# Mutating a minibinder against an SCP domain-containing protein

The target is an SCP domain-containing protein from Rhodobacterales.

Target sequence: MAAVGQDVADRGQAALAWINAFRAKEGRAPLDVSRDLTRAAAAHATDMARKGYFSHSGSDGSSIADRARRAGYRFCFIAENIAKGQRGLEGVLTGWAGSPGHRKNMLAPEAESVALVEAPGRIWVMMLGRDGC

Starting binder: MKMSEHDKKQLLFMIKAIPSEEHRKKFLKVFEENKDKTMEEMFEAFDALFEELGYSEEEMNQIYLALGELPQ

This is the structural model for those sequences.
């Protein structure tokens, strides 16, 4: 998938091989990119970039769960990693993999779907989830 | 788009995570020179300084993690 919005880059497909190799080393099932989670991640990344804040809470008070639901993702599991400053896709992935809370989300055994986007200002949003429950 | 005040607070917080006081002073100078520019321009300037000072990519990205640790 190319760009999501004018200023946000969809990185999910480019990251997928890395993420699934990382998961395989820990005995986890592979993920697929979710279109709905990509929309949710892009909206949050855009909001943080344009309004100049950095939080799992949206500028409108929305939670991770609220944003996934707004994008049409009806989940039984949802998680989010955010980052700012890391250079390039491998840099952000390795940074999260070395951070215990972020690593836990990446290795969630419940997860079947992933999204990863990059917004201006080196703002990265990853969402992981499972729908159809 | 120019950095927000929150962006500037995050950058100052990150600079405190740099272990060398000599290096922190250099990052503060770069911060002052670029604080009216975009976040991308600031990151390019910080990247150049990290590289000049001999930081590895892993060390740079570890320090950048501190940007997310500033309380809201």
């Amino acid at each position: 998938m190319a760009a999501v919005g004018q200023d946000v880059a969809d990185r999910g497909q480019a990251a997928l091989a890395w993420i699934n190799a990382f998961r395989a080393k820990e005995g986890r099932a592979p993920l697929d990119v979710s279109r709905d989670l990509t929309r949710a991640a892009a909206a949050h990344a855009t909001d943080m970039a344009r309004k100049g804040y950095f939080s799992h809470s949206g500028s409108d008070g929305s939670s991770i769960a609220d944003r996934a639901r707004r994008a049409g993702y009806r989940f039984c599991f949802i998680a989010e990693n955010i980052a700012k400053g890391q250079r390039g896709l491998e840099g952000v992935l390795t940074g999260w993999a070395g951070s215990p809370g972020h690593r836990k989300n990446m290795l969630a055994p419940e997860a079947e779907s992933v999204a990863l986007v990059e917004a201006p200002g080196r703002i990265w949003v990853m969402m992981l989830g499972r729908d159809g429950c | 788009m120019k950095m927000s005040e929150h962006d500037k607070k995050q950058l100052l917080f990150m600079i405190k995570a740099i272990p060398s006081e000599e290096h922190r002073k250099k990052f503060l100078k770069v911060f002052e020179e670029n604080k009216d520019k975009t976040m991308e321009e600031m990151f390019e300037a910080f990247d150049a300084l990290f590289e000049e000072l001999g930081y590895s990519e892993e060390e740079m990205n570890q320090i950048y993690l501190a940007l997310g640790e500033l309380p809201q």

All structures and binding outcomes here come from computational prediction, not measurement.

## Helices 3 and 4 and their neighbours

The predicted effect of E40L+D47E is weaker binding than the starting design. In binder helix 3, E40 hydrogen-bonds to the backbone of target G121, while D47 forms salt bridges with target R87 and R122. The mutant cannot be placed reliably. Leucine has no hydrogen-bonding side chain and glutamate moves the charge outward, so either could be responsible.

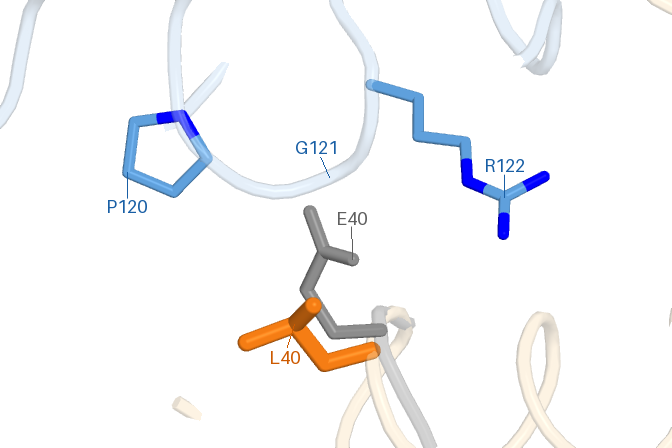
E40L, overlaid on the earlier pose near target P120, G121 and R122, with the old side chain gray, the new one orange and the target blue. Only one of the repeated predictions is pictured each time, with dashes for its possible hydrogen bonds; the text counts only contacts that most of the models share.

Let's talk about G68F: it is predicted to hurt binding. This helix 4 glycine only grazes target F54, whereas phenylalanine reaches target A83, Q86, G95, W96 and H102. Meanwhile, binder S4, H6 and Q10 lose contacts, which suggests that making room for the ring unseats the N-terminal region.

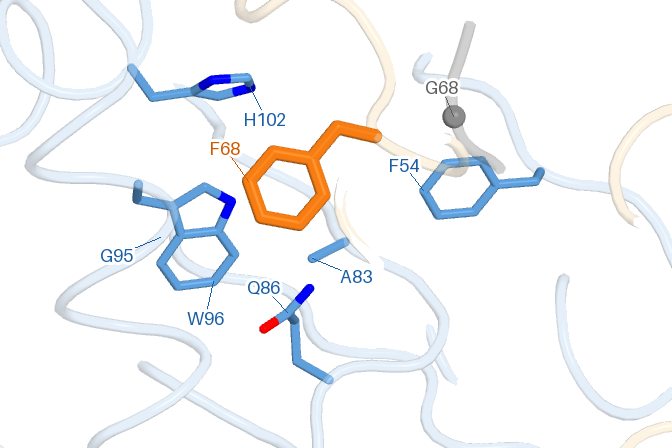
G68F among target F54, A83, Q86, G95, W96 and H102.

After F43I+L67F, the binder is expected to show a large loss in affinity. Binder F43 lies against target G85, G121 and R122, and L67 against target K84. No dependable pose emerges for the mutant. Isoleucine may cover the glycines less well than a flat ring, or the new phenylalanine may crowd the lysine.

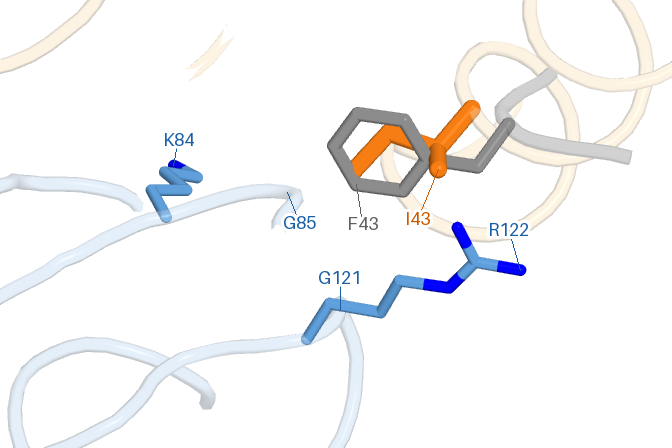
F43I beside target K84, G85, G121 and R122.

Mutant M39D, modelled against the target, loses affinity. The helix 3 methionine rests on target K84 and G121; aspartate instead forms a salt bridge with K84. Despite new contacts elsewhere, binder Q10 and E40 lose their hydrogen bonds to target K84 and G121. An added charge pair apparently cannot repay the lost packing and hydrogen bonds.

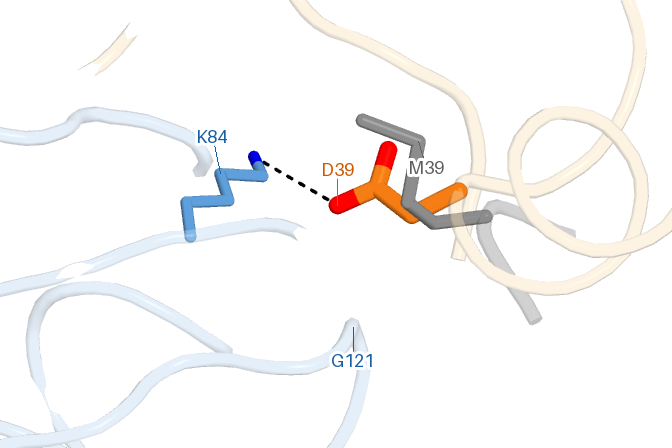
M39D beside target K84 and G121.

With Q10K+Y64F, predicted binding worsens sharply, and the binder's placement becomes uncertain. Binder Q10 hydrogen-bonds to target K84, so a lysine there could be repelled. Binder Y64, which sits on target G85, loses its hydroxyl at the same time, and the effects cannot be separated.

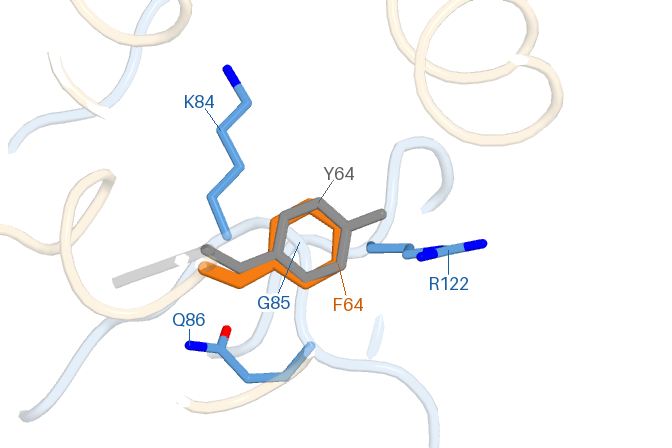
Y64F near target K84, G85, Q86 and R122.

The expected effect of D47E+E51K is much weaker binding. Both original helix 3 acids pair with target R87, and D47 also with R122. The mutant has no trustworthy pose, but lengthening one acid and reversing the other's charge plausibly suits these arginines poorly. The starting design remains the running best.

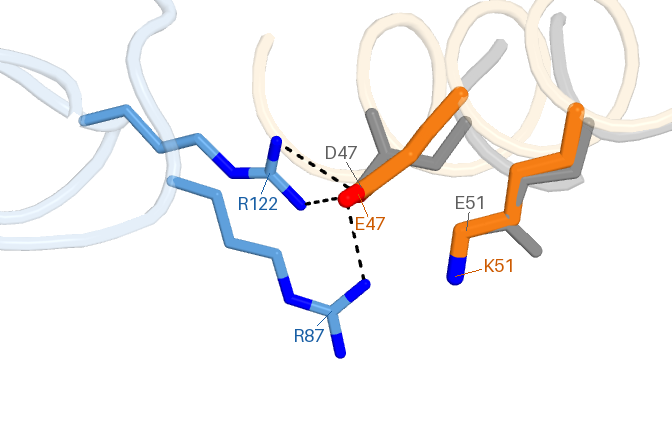
D47E+E51K beside target R87 and R122.

## The C-terminal loop, helix 1 and helix 4

Consider P71H, which is predicted to help binding. Proline in the binder's tail makes no lasting contact, whereas histidine rests against target F54. Binder Q72 now hydrogen-bonds to F54 backbone to backbone, although E40 loses its packing on target G121. Ring contact and a less constrained backbone may both contribute. This mutant becomes the running best.

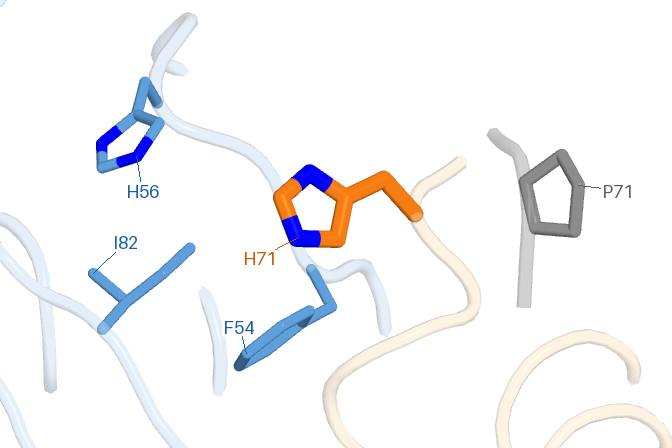
P71H near target F54, H56 and I82, with the old binder overlaid on the new pose.

After N61T+Q72M, predicted affinity falls far below that of the running best. Binder N61 touches target Q86 and hydrogen-bonds to the R87 backbone, which the shorter threonine may not reach. Binder Q72 touches target Y53, and its backbone bond could in principle survive mutation. Without a credible pose, the cause stays open.

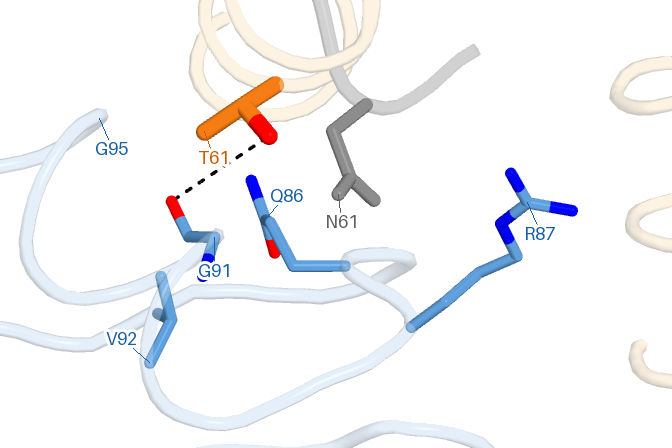
N61T near target Q86, R87, G91, V92 and G95.

Mutant D7E, modelled on the target, gains affinity. This helix 1 acid keeps its salt bridge to target K84 and now also touches target G52, while binder M39 picks up packing against K84. The extra methylene probably provides useful reach. D7E joins P71H in the running best.

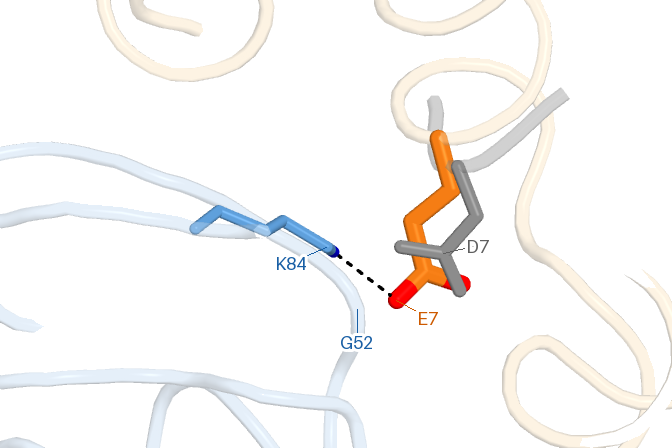
D7E beside target G52 and K84.

For H6I+G68F, computed binding worsens greatly. Binder H6 leans on target Y53, but isoleucine only brushes G52. F68 again meets the target patch around W96 and H102, and binder F43 gains contact with target K84. The lost histidine packing, the bulk at 68 or both could account for the drop.

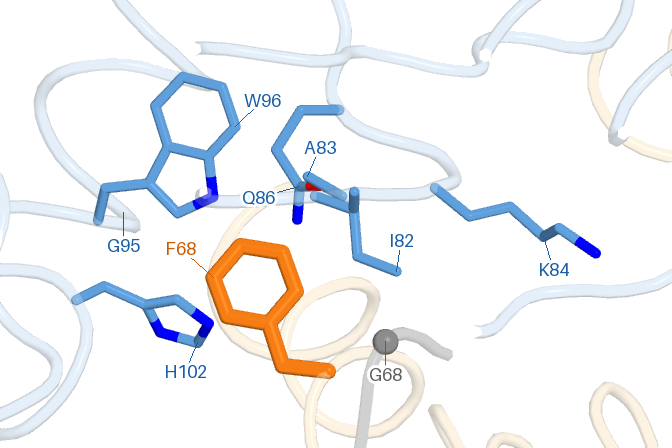
G68F near target A83, K84, Q86, W96 and H102.

The predicted result of G68I+H71M is far weaker binding. Binder I68 reaches the same W96 patch, and M71 spreads over target F54, S55 and I82, with a backbone hydrogen bond to H102. Other contacts appear too, but binder Q72 loses its backbone bond to F54 and M39 leaves K84. The original arrangement seems to matter more than added surface.

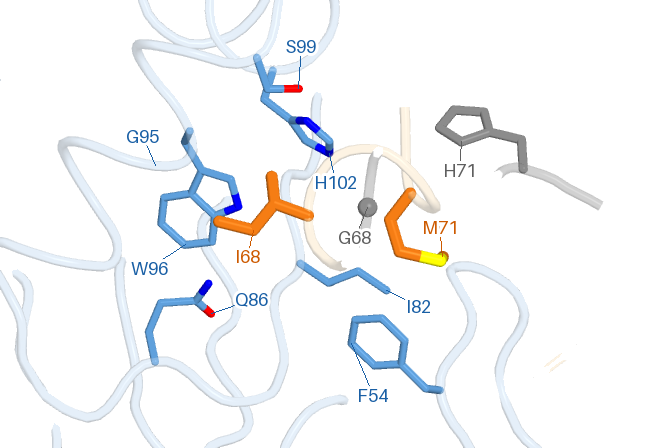
G68I+H71M near target F54, I82, W96 and H102, with the old binder overlaid on the new pose.

Now take G68F alone on the current running best: it is predicted to hurt binding badly. The ring contacts target F54, A83, Q86, W96 and H102, while binder Q72 loses its backbone bond to F54. So this mutation needs no help from H6I to cause a large loss. Glycine's smallness probably lets helix 4 and the tail settle together.

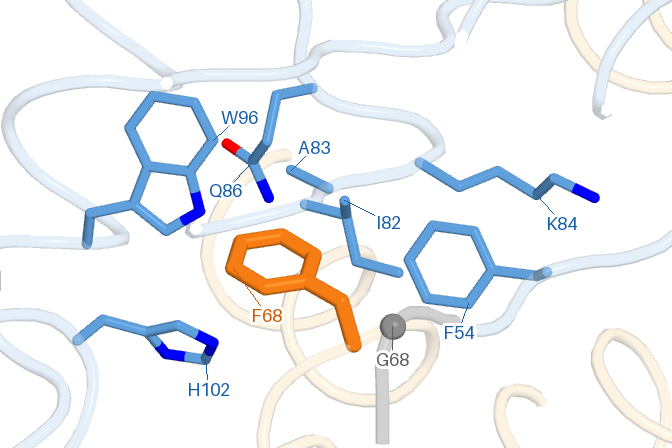
G68F among target F54, A83, Q86, W96 and H102.

## Acidic positions in helices 1 and 3

After E40M, the binder is expected to lose affinity relative to the running best. Glutamate hydrogen-bonds to the backbone of target G121, whereas methionine finds no stable partner. As the earlier leucine mutant hinted, this site seems to need a polar group.

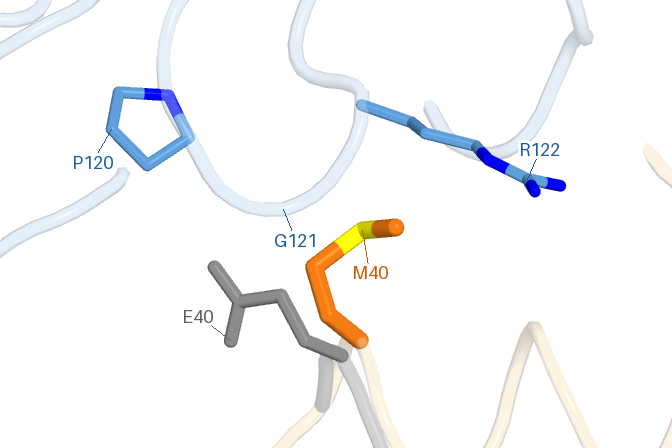
E40M near target P120, G121 and R122.

Mutant E7D+D47E shows a large computed loss in affinity and no reliable pose. E7D restores the shorter acid facing target K84, which was compatible with a defined pose in the P71H design. D47E is the only difference from that design, suggesting that target R87 and R122 favor aspartate's shorter reach.

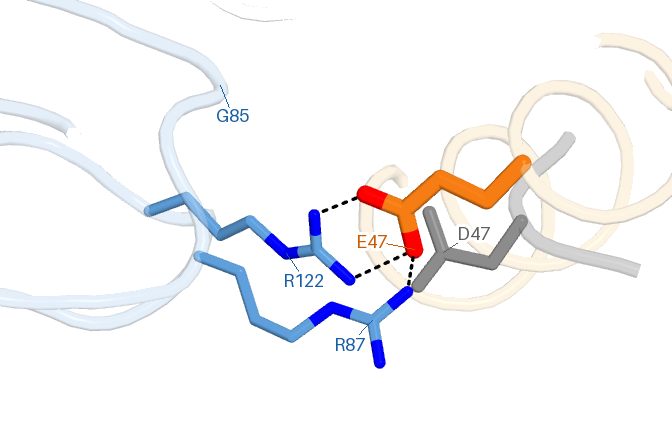
D47E near target G85, R87 and R122.

With E7Y, predicted binding worsens severely, and no convincing complex forms. Binder E7 touches target G52 and pairs with K84. Tyrosine cannot supply that salt bridge and may also be too bulky here.

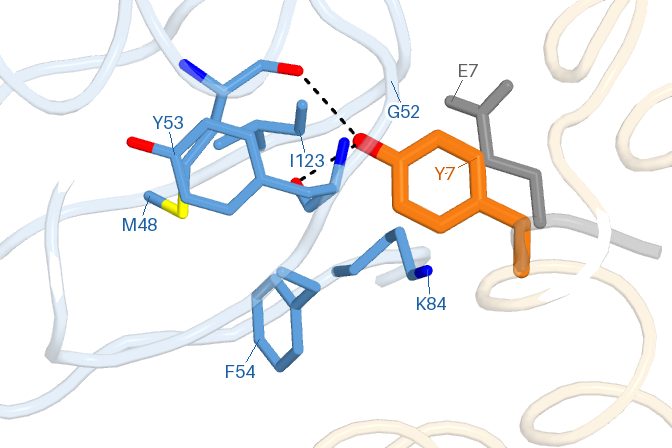
E7Y near target G52, Y53, F54 and K84.

## The tail and helix 3

The expected effect of L70R is much weaker binding. The binder's loop leucine only skims target F54, and arginine makes no persistent contact. Farther away, binder Q10 lets go of target K84, and M60 and N61 lose contacts with target R87. The binder may shift as a whole, but the local contacts do not explain why.

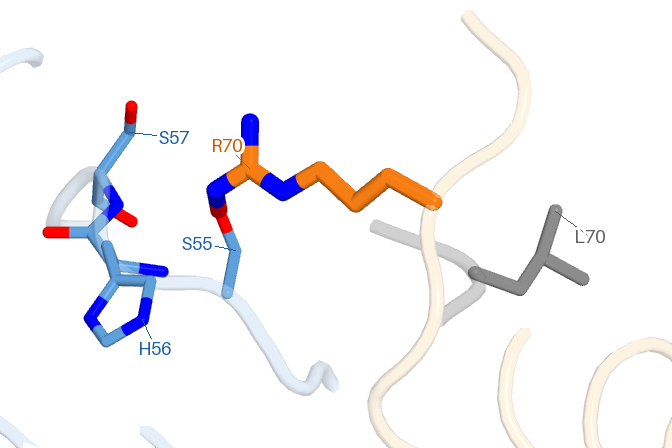
L70R near target S55, H56 and S57, with the old binder overlaid on the new pose.

Let's look at H71I, which leaves predicted binding about the same. Isoleucine keeps the contact with target F54 and adds S55, so an aromatic ring seems unnecessary here. The running best retains histidine.

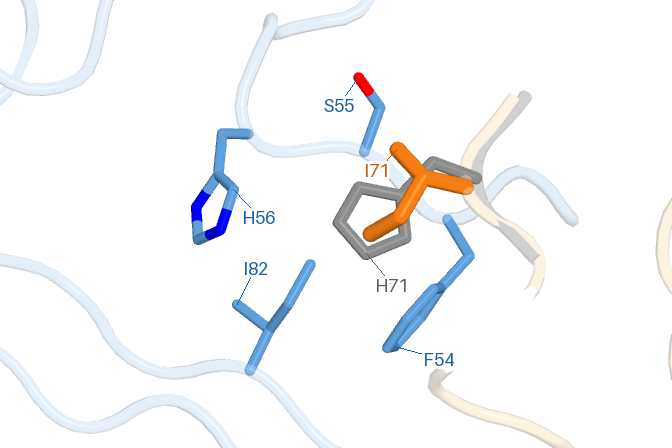
H71I beside target F54, S55, H56 and I82.

After E40D+E51F, the binder is predicted to show a large gain in affinity. Binder D40 keeps the hydrogen bond to the target G121 backbone with a shorter side chain. F51 trades a salt bridge with target R87 for packing against it, and aromatic rings often suit arginine's flat, charged end. Neither mutation is tested alone, so the credit belongs to the pair, and both are carried forward.

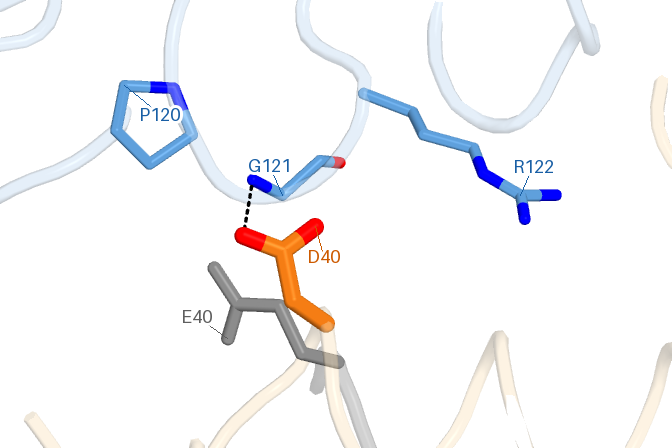
E40D near target P120, G121 and R122.

Mutant H71P, modelled against the target, suffers a large loss in affinity. Restoring proline removes both the packing on target F54 and binder Q72's backbone-to-backbone bond with it. This mirrors P71H and suggests that the tail still matters after the helix 3 changes. H71 stays.

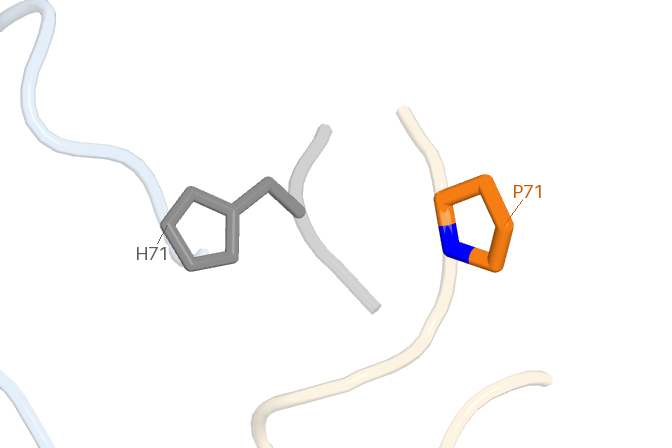
H71P, with the old binder overlaid on the new pose.

## The whole interface

The overall best design carries D7E+E40D+E51F+P71H. It is predicted to bind far better than the start, and its interface is modelled with confidence.

Final binder: MKMSEHEKKQLLFMIKAIPSEEHRKKFLKVFEENKDKTMDEMFEAFDALFFELGYSEEEMNQIYLALGELHQ

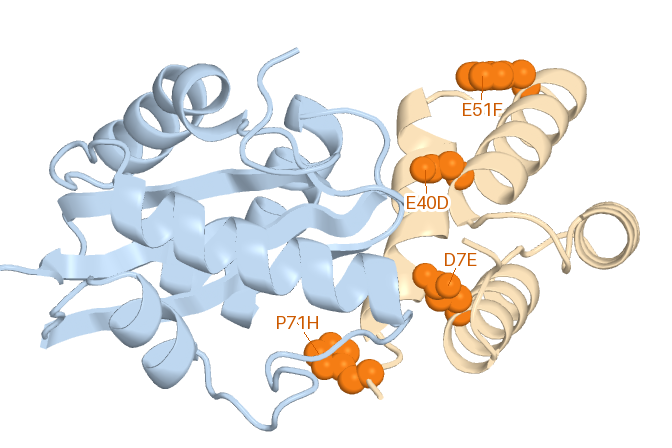
The final complex, with the target pale blue, the binder pale orange and the mutated side chains as orange spheres.

Around target K84, the predictions favor glutamate at binder position 7 and hydrophobic packing from M39 and L67. Target G85 and G121 are covered by the binder's F43 ring, with Y64 also on G85 and a hydrogen-bonding acid at 40 meeting G121. Target R87 is best served by a mix of charge and packing: binder D47 and E57 supply salt bridges, F51, M60 and Y64 surround it, and N61 bonds to its backbone. Near target F54, histidine or isoleucine suits binder position 71, next to the backbone bond from Q72.

The predictions argue against bulk at binder position 68, proline at 71, arginine at 70, tyrosine at 7, aspartate at 39, a hydrophobic residue at 40 and a longer acid at 47. Be wary of a mutation that adds contacts while displacing existing ones, particularly the bond to the F54 backbone.